Nanobody substitutions against a TrbG/VirB9 family protein

The target was a TrbG/VirB9 family P-type conjugative transfer protein from Hyphomicrobiales.

Target sequence: MPGAGVPAEQLSFAYSVSGSAGWRPTRVYSDGQKTYIQFPRSISGQDAPVLFVVSGGQNRIVNYRMKSNMMVVDYNIDRAVLVSGVGWKQQKVTISKGGR

Starting nanobody, numbered sequentially along the chain: QVQLQESGGGLVQPGGSLRLSCAASGRLPRNSLDSWFRQAPGKEREFVATAIVGRGIEFYADSVQGRFTVSRDNAKNTVYLQMNSLKPEDTAVYYCAIYTFHNGMLELNYWGQGTQVTVSS

Predicted complex (target, then binder):
């Protein structure tokens, strides 16, 4: 499990996820330097969404990778948007640190 | 190493249209993020739009949604930004940026020198 080398007590799970999608993340956590976004296992049979980090009201593209059903982001996310599709079929899911 | 050159900027009246081109010196991957950013004087560079043609993904800043469209011509190794219904607040230097995946990791940025867009009566 990505991030498994970090003791569980050093991980932050204080994220909220909003929005509807078949690939909606099931778990989001951070080790203070990277953010781990876990998707349903079914995501391996479909295209993964693209991540945009939101900082200062601006969308930013940061380094990340997909490993199986886990997205590992080289950024400690406060807010992000996951996007799949275009037009009327577009799905957006927002990840926010804290109880928002 | 791929180099990018933007073109197509200029002076246009409000309500007008421009198409920016981003010519690549080498072959672009199918799954790259074909992205556009802009920077107005005295402001931070801001995200405008991105598309992944091979995956059917498009994402636009709220300020340009419905007015701007990203596309690619693979035969010409060129990415486009079609800008319609231009407003004075769209005035900026526009930069093309290409992000690629390597072993599942999004990395390696290519970006150009920028092209000026001025929207003024």
């Amino acid at each position: 499990m990505p991030g498994a080398g970090v003791p569980a007590e050093q991980l932050s799970f204080a994220y909220s996820v909003s929005g509807s999608a078949g690939w909606r993340p099931t778990r989001v956590y951070s080790d203070g330097q990277k953010t781990y976004i876990q998707f349903p296992r079914s995501i391996s049979g479909q295209d993964a969404p693209v991540l945009f980090v939101v900082s200062g009201g601006q969308n930013r593209i940061v380094n990340y990778r997909m490993k199986s059903n886990m997205m590992v982001v080289d950024y400690n996310i406060d807010r992000a948007v996951l996007v799949s599709g275009v037009g009327w079929k577009q799905q957006k899911v927002t990840i926010s640190k804290g109880g928002r | 190493q791929v180099q990018l050159q933007e073109s197509g900027g200029g002076l246009v009246q409000p309500g007008g249209s421009l198409r920016l081109s981003c010519a690549a010196s080498g072959r672009l991957p199918r799954n790259s993020l074909d992205s556009w950013f802009r920077q107005a004087p005295g402001k931070e560079r801001e995200f405008v739009a991105t598309a992944i043609v091979g995956r059917g993904i498009e994402f636009y800043a709220d300020s340009v949604q419905g007015r701007f469209t990203v596309s690619r011509d693979n035969a010409k190794n060129t990415v486009y930004l079609q800008m319609n219904s231009l407003k004075p607040e769209d005035t900026a230097v526009y930069y093309c940026a290409i992000y690629t995946f390597h072993n599942g990791m999004l990395e390696l940025n290519y970006w150009g020198q920028g092209t000026q867009v001025t929207v003024s009566s």

None of these binders was made or tested, and all structures and binding effects are predictions.

The first step changed binder tyrosine 99 to serine and methionine 105 to aspartate, both in CDR3, and left predicted binding about the same. Ser99 gave up most of the packing on target Ile61, while Asp105 stayed against target Arg65 and added a hydrogen bond to the Met66 backbone. Binder Leu108 also gained a backbone hydrogen bond to target Asn63. Gains and losses may have cancelled, and the starting sequence remained the working design.

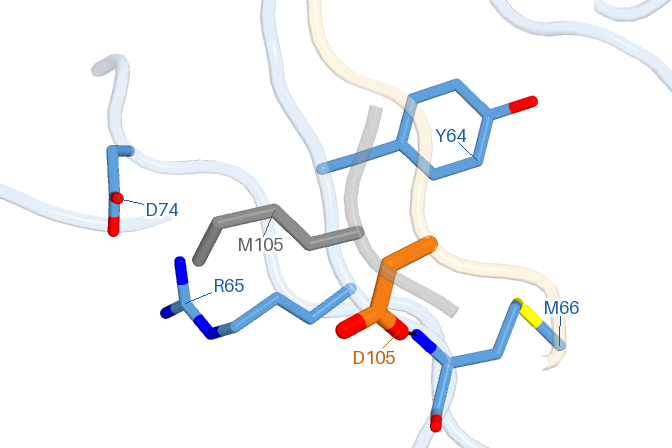
Methionine 105 to aspartate near target Arg65 and Met66, with the old side chain gray, the new one orange and target residues blue. In every panel, a dashed line is a polar contact in that particular model; a bond that most other predictions lack is treated as absent in the text.

Changing methionine 105 to serine and glutamate 107 to isoleucine in CDR3 was predicted to strengthen binding. Ser105 kept the contact with target Arg65 and hydrogen-bonded to the Met66 backbone, a role suited to a small polar residue. Ile107, like the glutamate, only grazed target Asn63, and binder Leu33 gained packing on target Val50. Both substitutions entered the working design, their separate contributions unknown.

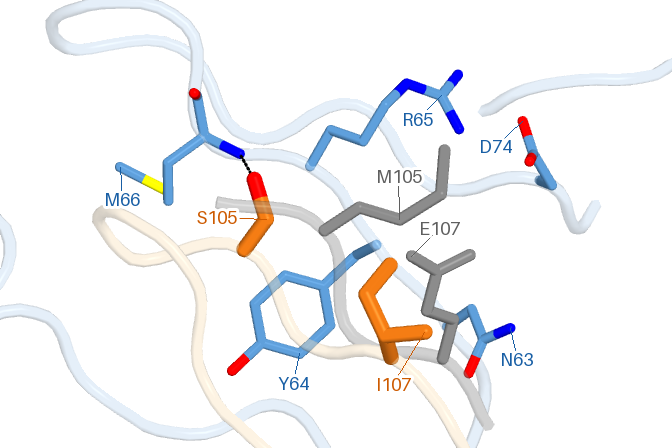
Methionine 105 to serine and glutamate 107 to isoleucine, beside target Asn63, Arg65 and Met66.

With tyrosine 99 to asparagine and leucine 106 to tryptophan, the nanobody ranked far lower. Tyr99 had rested on target Ile61, and Leu106 had held target Tyr64 through packing and a backbone-to-backbone hydrogen bond. The variant could not be placed reliably, so crowding by tryptophan was only a possible cause.

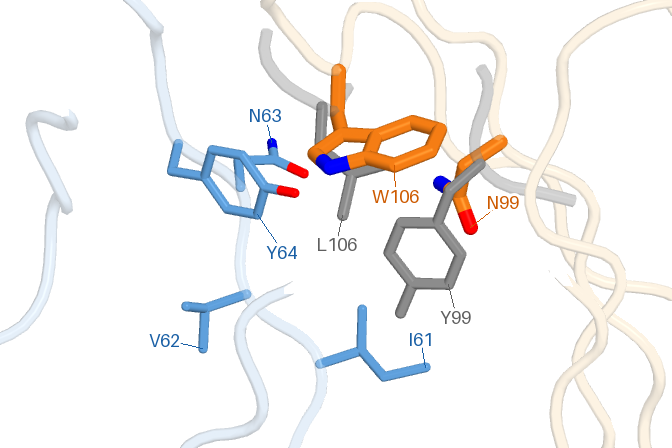
Leucine 106 to tryptophan and tyrosine 99 to asparagine, overlaid on the earlier pose near target Ile61 and Tyr64.

Threonine 50 to valine in CDR2, paired with leucine 106 to tyrosine, came out far behind in the prediction. The original residues had lain against target Phe52 and Tyr64, respectively. Again no dependable pose emerged, suggesting that an aromatic ring fitted poorly at binder position 106.

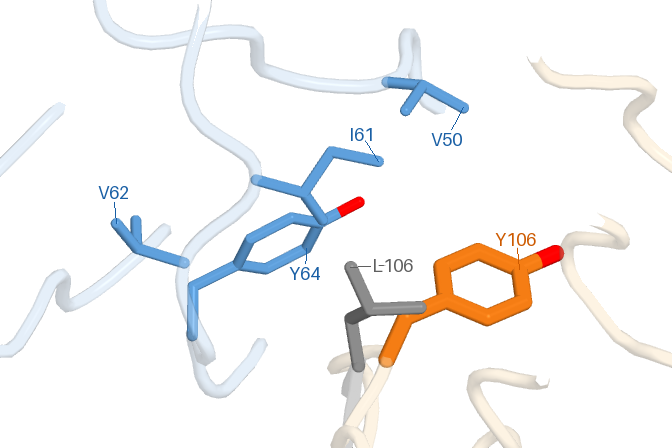
Leucine 106 to tyrosine, overlaid on the earlier pose near target Val50, Ile61 and Tyr64.

The next step combined serine 35 to threonine in CDR1 with leucine 106 to alanine, and the modelled interface deteriorated. Thr35 made fuller contact with target Ile61, and Ala106 retained both interactions with target Tyr64, although alanine offers less nonpolar surface. Elsewhere, contacts shifted both ways, with binder Phe47 losing target Ile61.

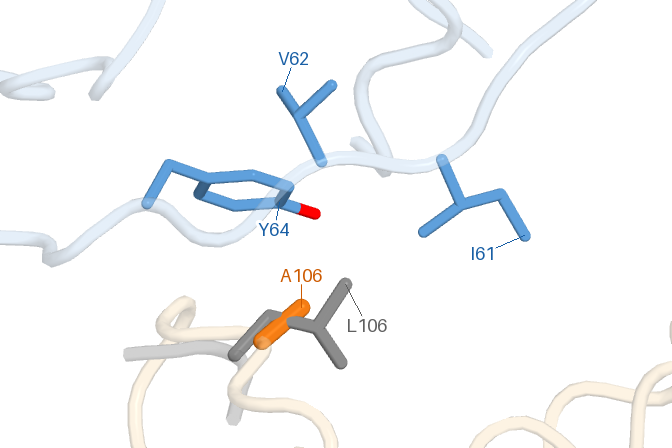
Leucine 106 to alanine, beside target Ile61, Val62 and Tyr64.

Serine 105 to asparagine with isoleucine 107 to tryptophan was predicted to weaken binding. Asn105 preserved the serine's contacts, while Trp107 leaned on target Arg65 instead of brushing Asn63. These contacts did not explain the decline.

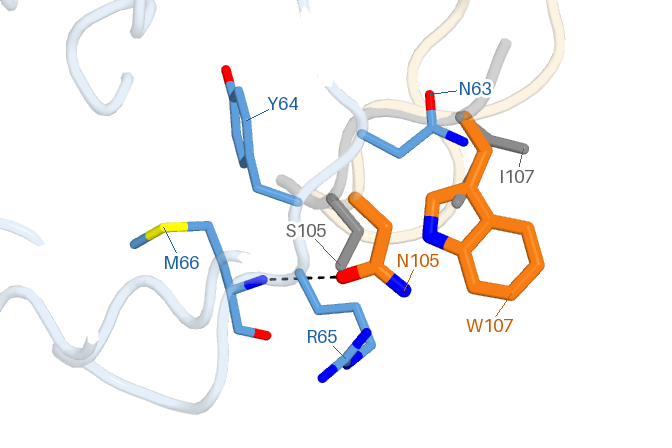
Serine 105 to asparagine and isoleucine 107 to tryptophan, along target Asn63 to Met66.

A variant carrying threonine 50 to tryptophan in CDR2 and glycine 104 to glutamate in CDR3 ranked lower. Trp50 reached target Ile61 as well as Phe52, but binder Leu33, Phe47 and Phe59 each lost packing. Glu104 lay against target Ala48 and Met66, where glycine had made little contact, and brought its negative charge near target Asp47. Crowding, repulsion or both may have been responsible.

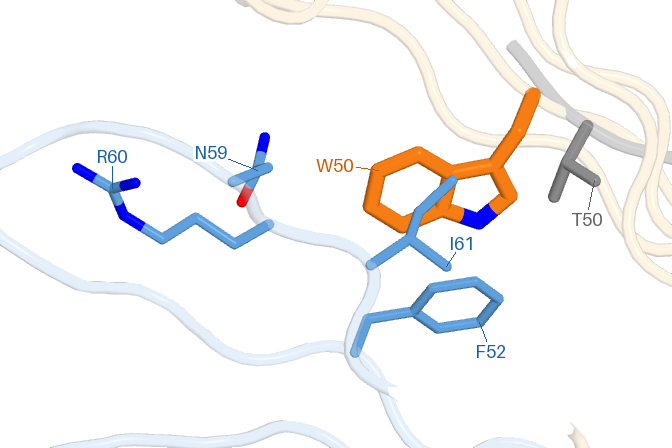
Threonine 50 to tryptophan, near target Phe52 and Ile61.

When arginine 30 was changed to serine in CDR1 and isoleucine 57 to glycine in CDR2, the modelled interface improved. Position 30 had no lasting target contact either way. The light contacts of position 57 shifted from target Val83, Ser84 and Gly85 to Gly85, Val86 and Gln90, and binder Phe59 gained packing on target Lys92. Glycine may have let CDR2 settle, though its effect was not isolated. The working design took both substitutions.

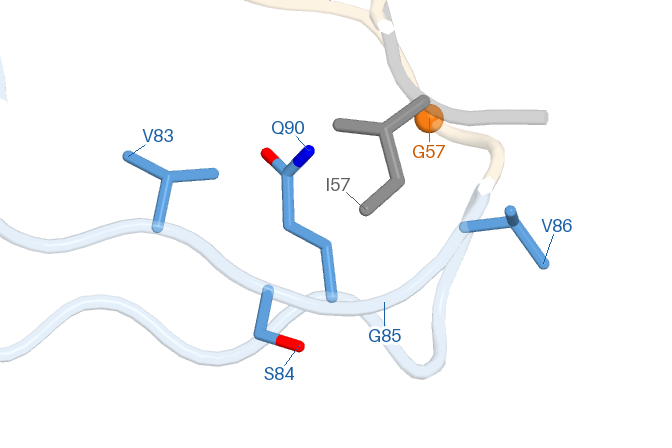
Isoleucine 57 to glycine, near target Gly85, Val86 and Gln90.

Glutamate 58 to glutamine in CDR2 and serine 105 to tryptophan together were predicted to diminish binding sharply. Gln58 kept the backbone hydrogen bond to target Gln90. Trp105 still met target Arg65 but lost the bond to Met66, and binder Phe37 and Phe101 came away from target Ile61 and Val50, respectively. The bulky ring may have displaced CDR3.

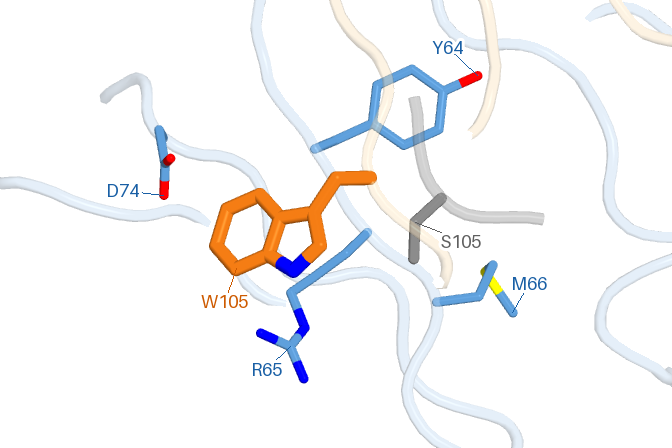
Serine 105 to tryptophan, beside target Arg65 and Met66.

Pairing isoleucine 52 to histidine in CDR2 with asparagine 103 to glycine in CDR3 put the design far behind in the prediction. His52 remained on target Val50, but binder Phe101 lost its hold there. Position 103 stayed peripheral. A polar ring was probably a poorer partner for valine than isoleucine had been.

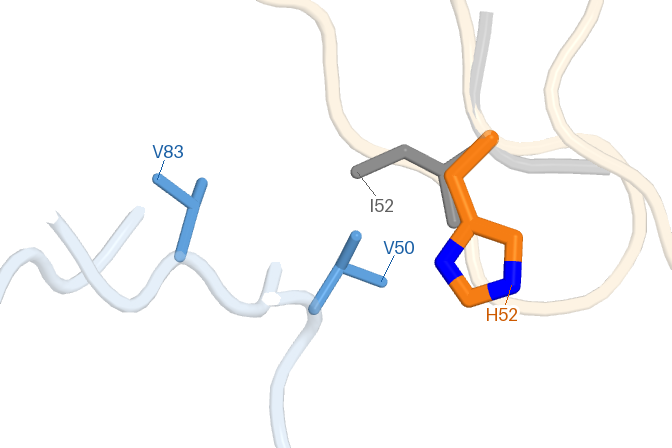
Isoleucine 52 to histidine, near target Val50 and Val83.

Isoleucine 52 to arginine, again with asparagine 103 to glycine, ranked lower than the working design. Arg52 kept the packing on target Val50 and hydrogen-bonded to the Ala48 backbone, while Gly103 made no stable contact. Since the glycine was shared with the preceding step, arginine appeared less costly than histidine, perhaps because its flexible chain could cover valine while reaching a polar partner.

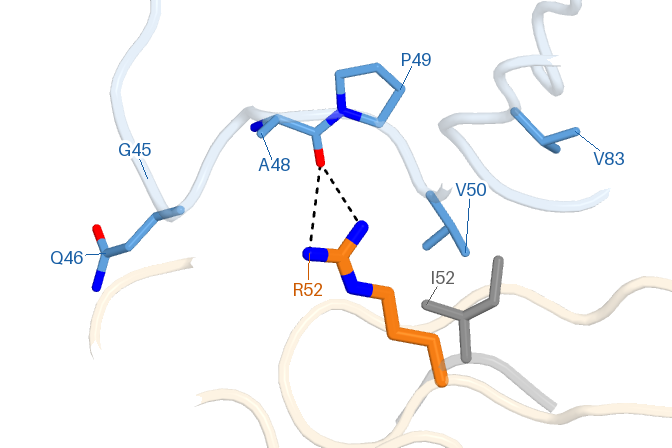
Isoleucine 52 to arginine, near target Ala48 and Val50.

After tyrosine 99 to valine and leucine 106 to methionine, the modelled interface deteriorated greatly. Val99 no longer reached target Ile61. Met106 kept its interactions with target Tyr64 and spread onto Ile61 and Asn63, while binder Phe101 moved from target Val50 to Tyr64. Serine had been tolerated at position 99 in an earlier background, so rearrangement around position 106 was a plausible contributor.

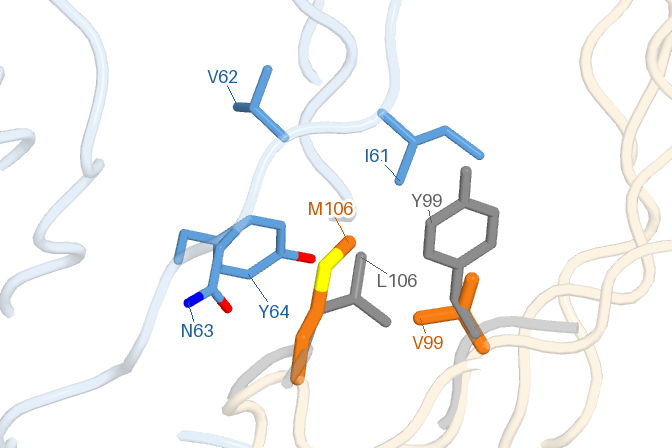
Leucine 106 to methionine and tyrosine 99 to valine, along target Ile61 to Tyr64.

Serine 35 to isoleucine, combined with isoleucine 107 to asparagine, was predicted to weaken binding. Ile35 pressed on target Ile61, which serine had only skimmed, but binder Leu33 lost that contact, perhaps through competition for space. Asn107 lacked the backbone hydrogen bond to target Asn63 that Ile107 made in the working design by then.

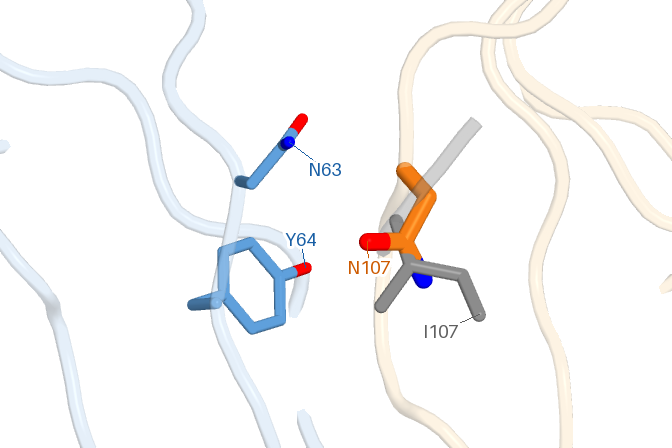
Isoleucine 107 to asparagine, beside target Asn63 and Tyr64.

Histidine 102 to arginine and asparagine 103 to glycine, both in CDR3, came out roughly level in the prediction. Neither residue at position 102 engaged the target steadily, and the faint contacts of position 103 narrowed to target Gln46. This stretch seemed to contribute little, and the working design was kept.

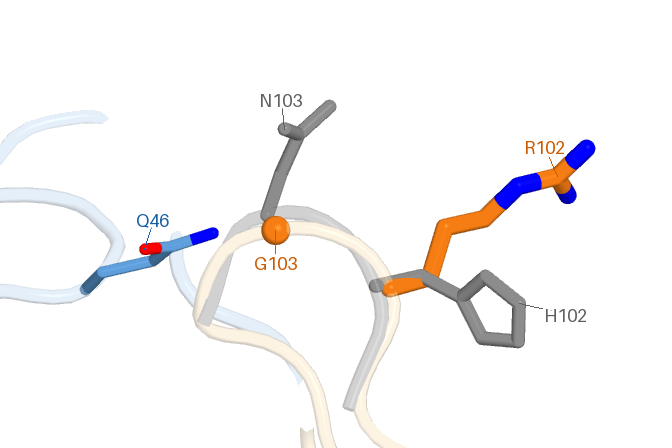
Asparagine 103 to glycine and histidine 102 to arginine, with target Gln46.

With leucine 33 to tryptophan in CDR1 and glycine 56 to tyrosine in CDR2, the design ranked much lower. Leu33 had bridged target Val50 and Ile61, and Gly56 had lain lightly against target Gly85 and Val86. Either ring might have been too large, but there was no trustworthy pose to show it.

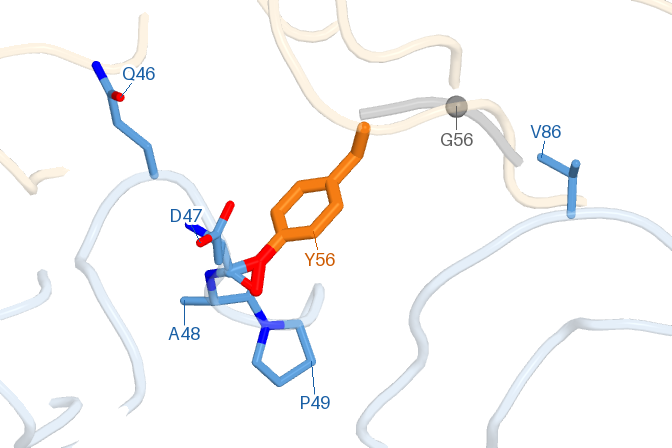
Glycine 56 to tyrosine, with target Gln46 to Pro49 and Val86.

Changing both arginine 55 in CDR2 and serine 105 to isoleucine was predicted to diminish binding. Arg55 had hydrogen-bonded to the backbone of target Gln46 and Ala48, whereas Ile55 lay against target Pro49, Ser84 and Val86, pairing backbones with Val86. Ile105 lost the bond to target Met66, and binder Glu44 lost its salt bridge with target Arg60. The new contacts apparently did not repay these polar losses.

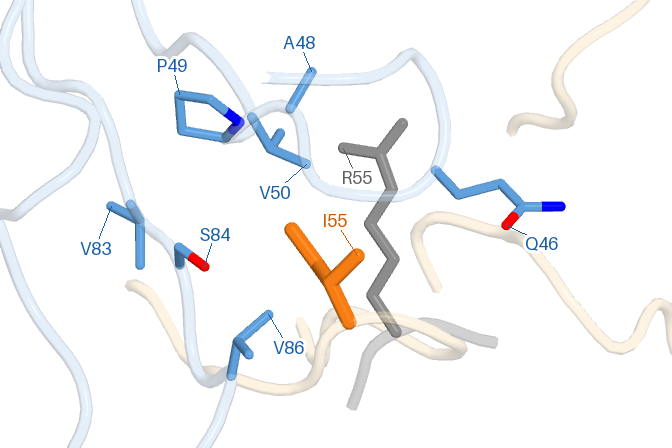
Arginine 55 to isoleucine, among target Gln46, Ala48, Pro49 and Val86.

Phenylalanine 101 to methionine with serine 105 to glutamate came out behind in the prediction. Met101 only brushed target Val50, where the ring had packed. Glu105 touched target Arg65 and Met66 but lost the hydrogen bond and formed no salt bridge with the arginine. Either loss could have mattered.

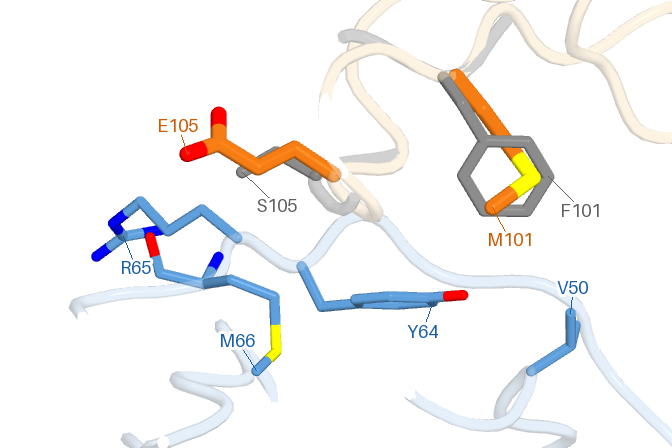
Serine 105 to glutamate and phenylalanine 101 to methionine, near target Val50, Arg65 and Met66.

The best design overall carried arginine 30 to serine, isoleucine 57 to glycine, methionine 105 to serine and glutamate 107 to isoleucine. It ranked far higher than the start, with a confidently predicted interface.

Final sequence: QVQLQESGGGLVQPGGSLRLSCAASGRLPSNSLDSWFRQAPGKEREFVATAIVGRGGEFYADSVQGRFTVSRDNAKNTVYLQMNSLKPEDTAVYYCAIYTFHNGSLILNYWGQGTQVTVSS

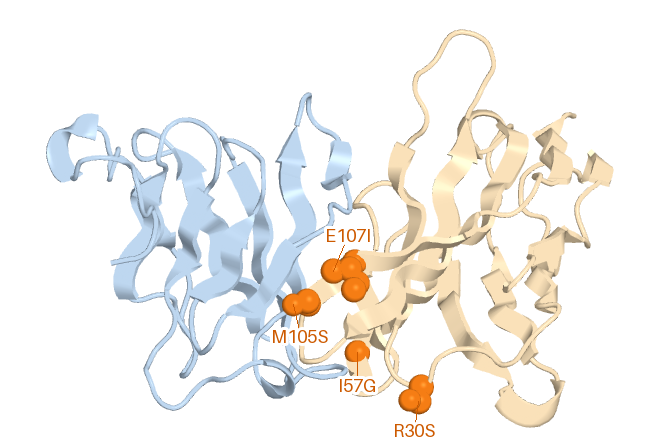
The final complex, with the target pale blue, the binder pale orange and side chains that differ from the start as orange spheres.

The predictions favored close-fitting, mostly nonpolar cover for target Val50, Phe52 and Ile61, supplied by binder Leu33, Phe37, Phe47, Thr50, Ile52, Phe59, Tyr99 and Phe101. They also favored CDR3 running along target Asn63 to Met66, with a small hydrogen-bonding residue at 105, leucine at 106 and isoleucine at 107. Around this core, the preferred binder had glycine at 57, Arg55 bonded to the target backbone, the Glu58 backbone bonded to target Gln90, and Glu44 paired with target Arg60.

The predictions disfavored every variant that replaced binder Leu106 or Ile52, enlarged Ser35 or introduced tryptophan, as well as the one that placed a negative charge near target Asp47. Because substitutions came in pairs, these preferences remained inferences. Added contacts often came at the expense of existing ones, so bulk alone did not improve the modelled interface.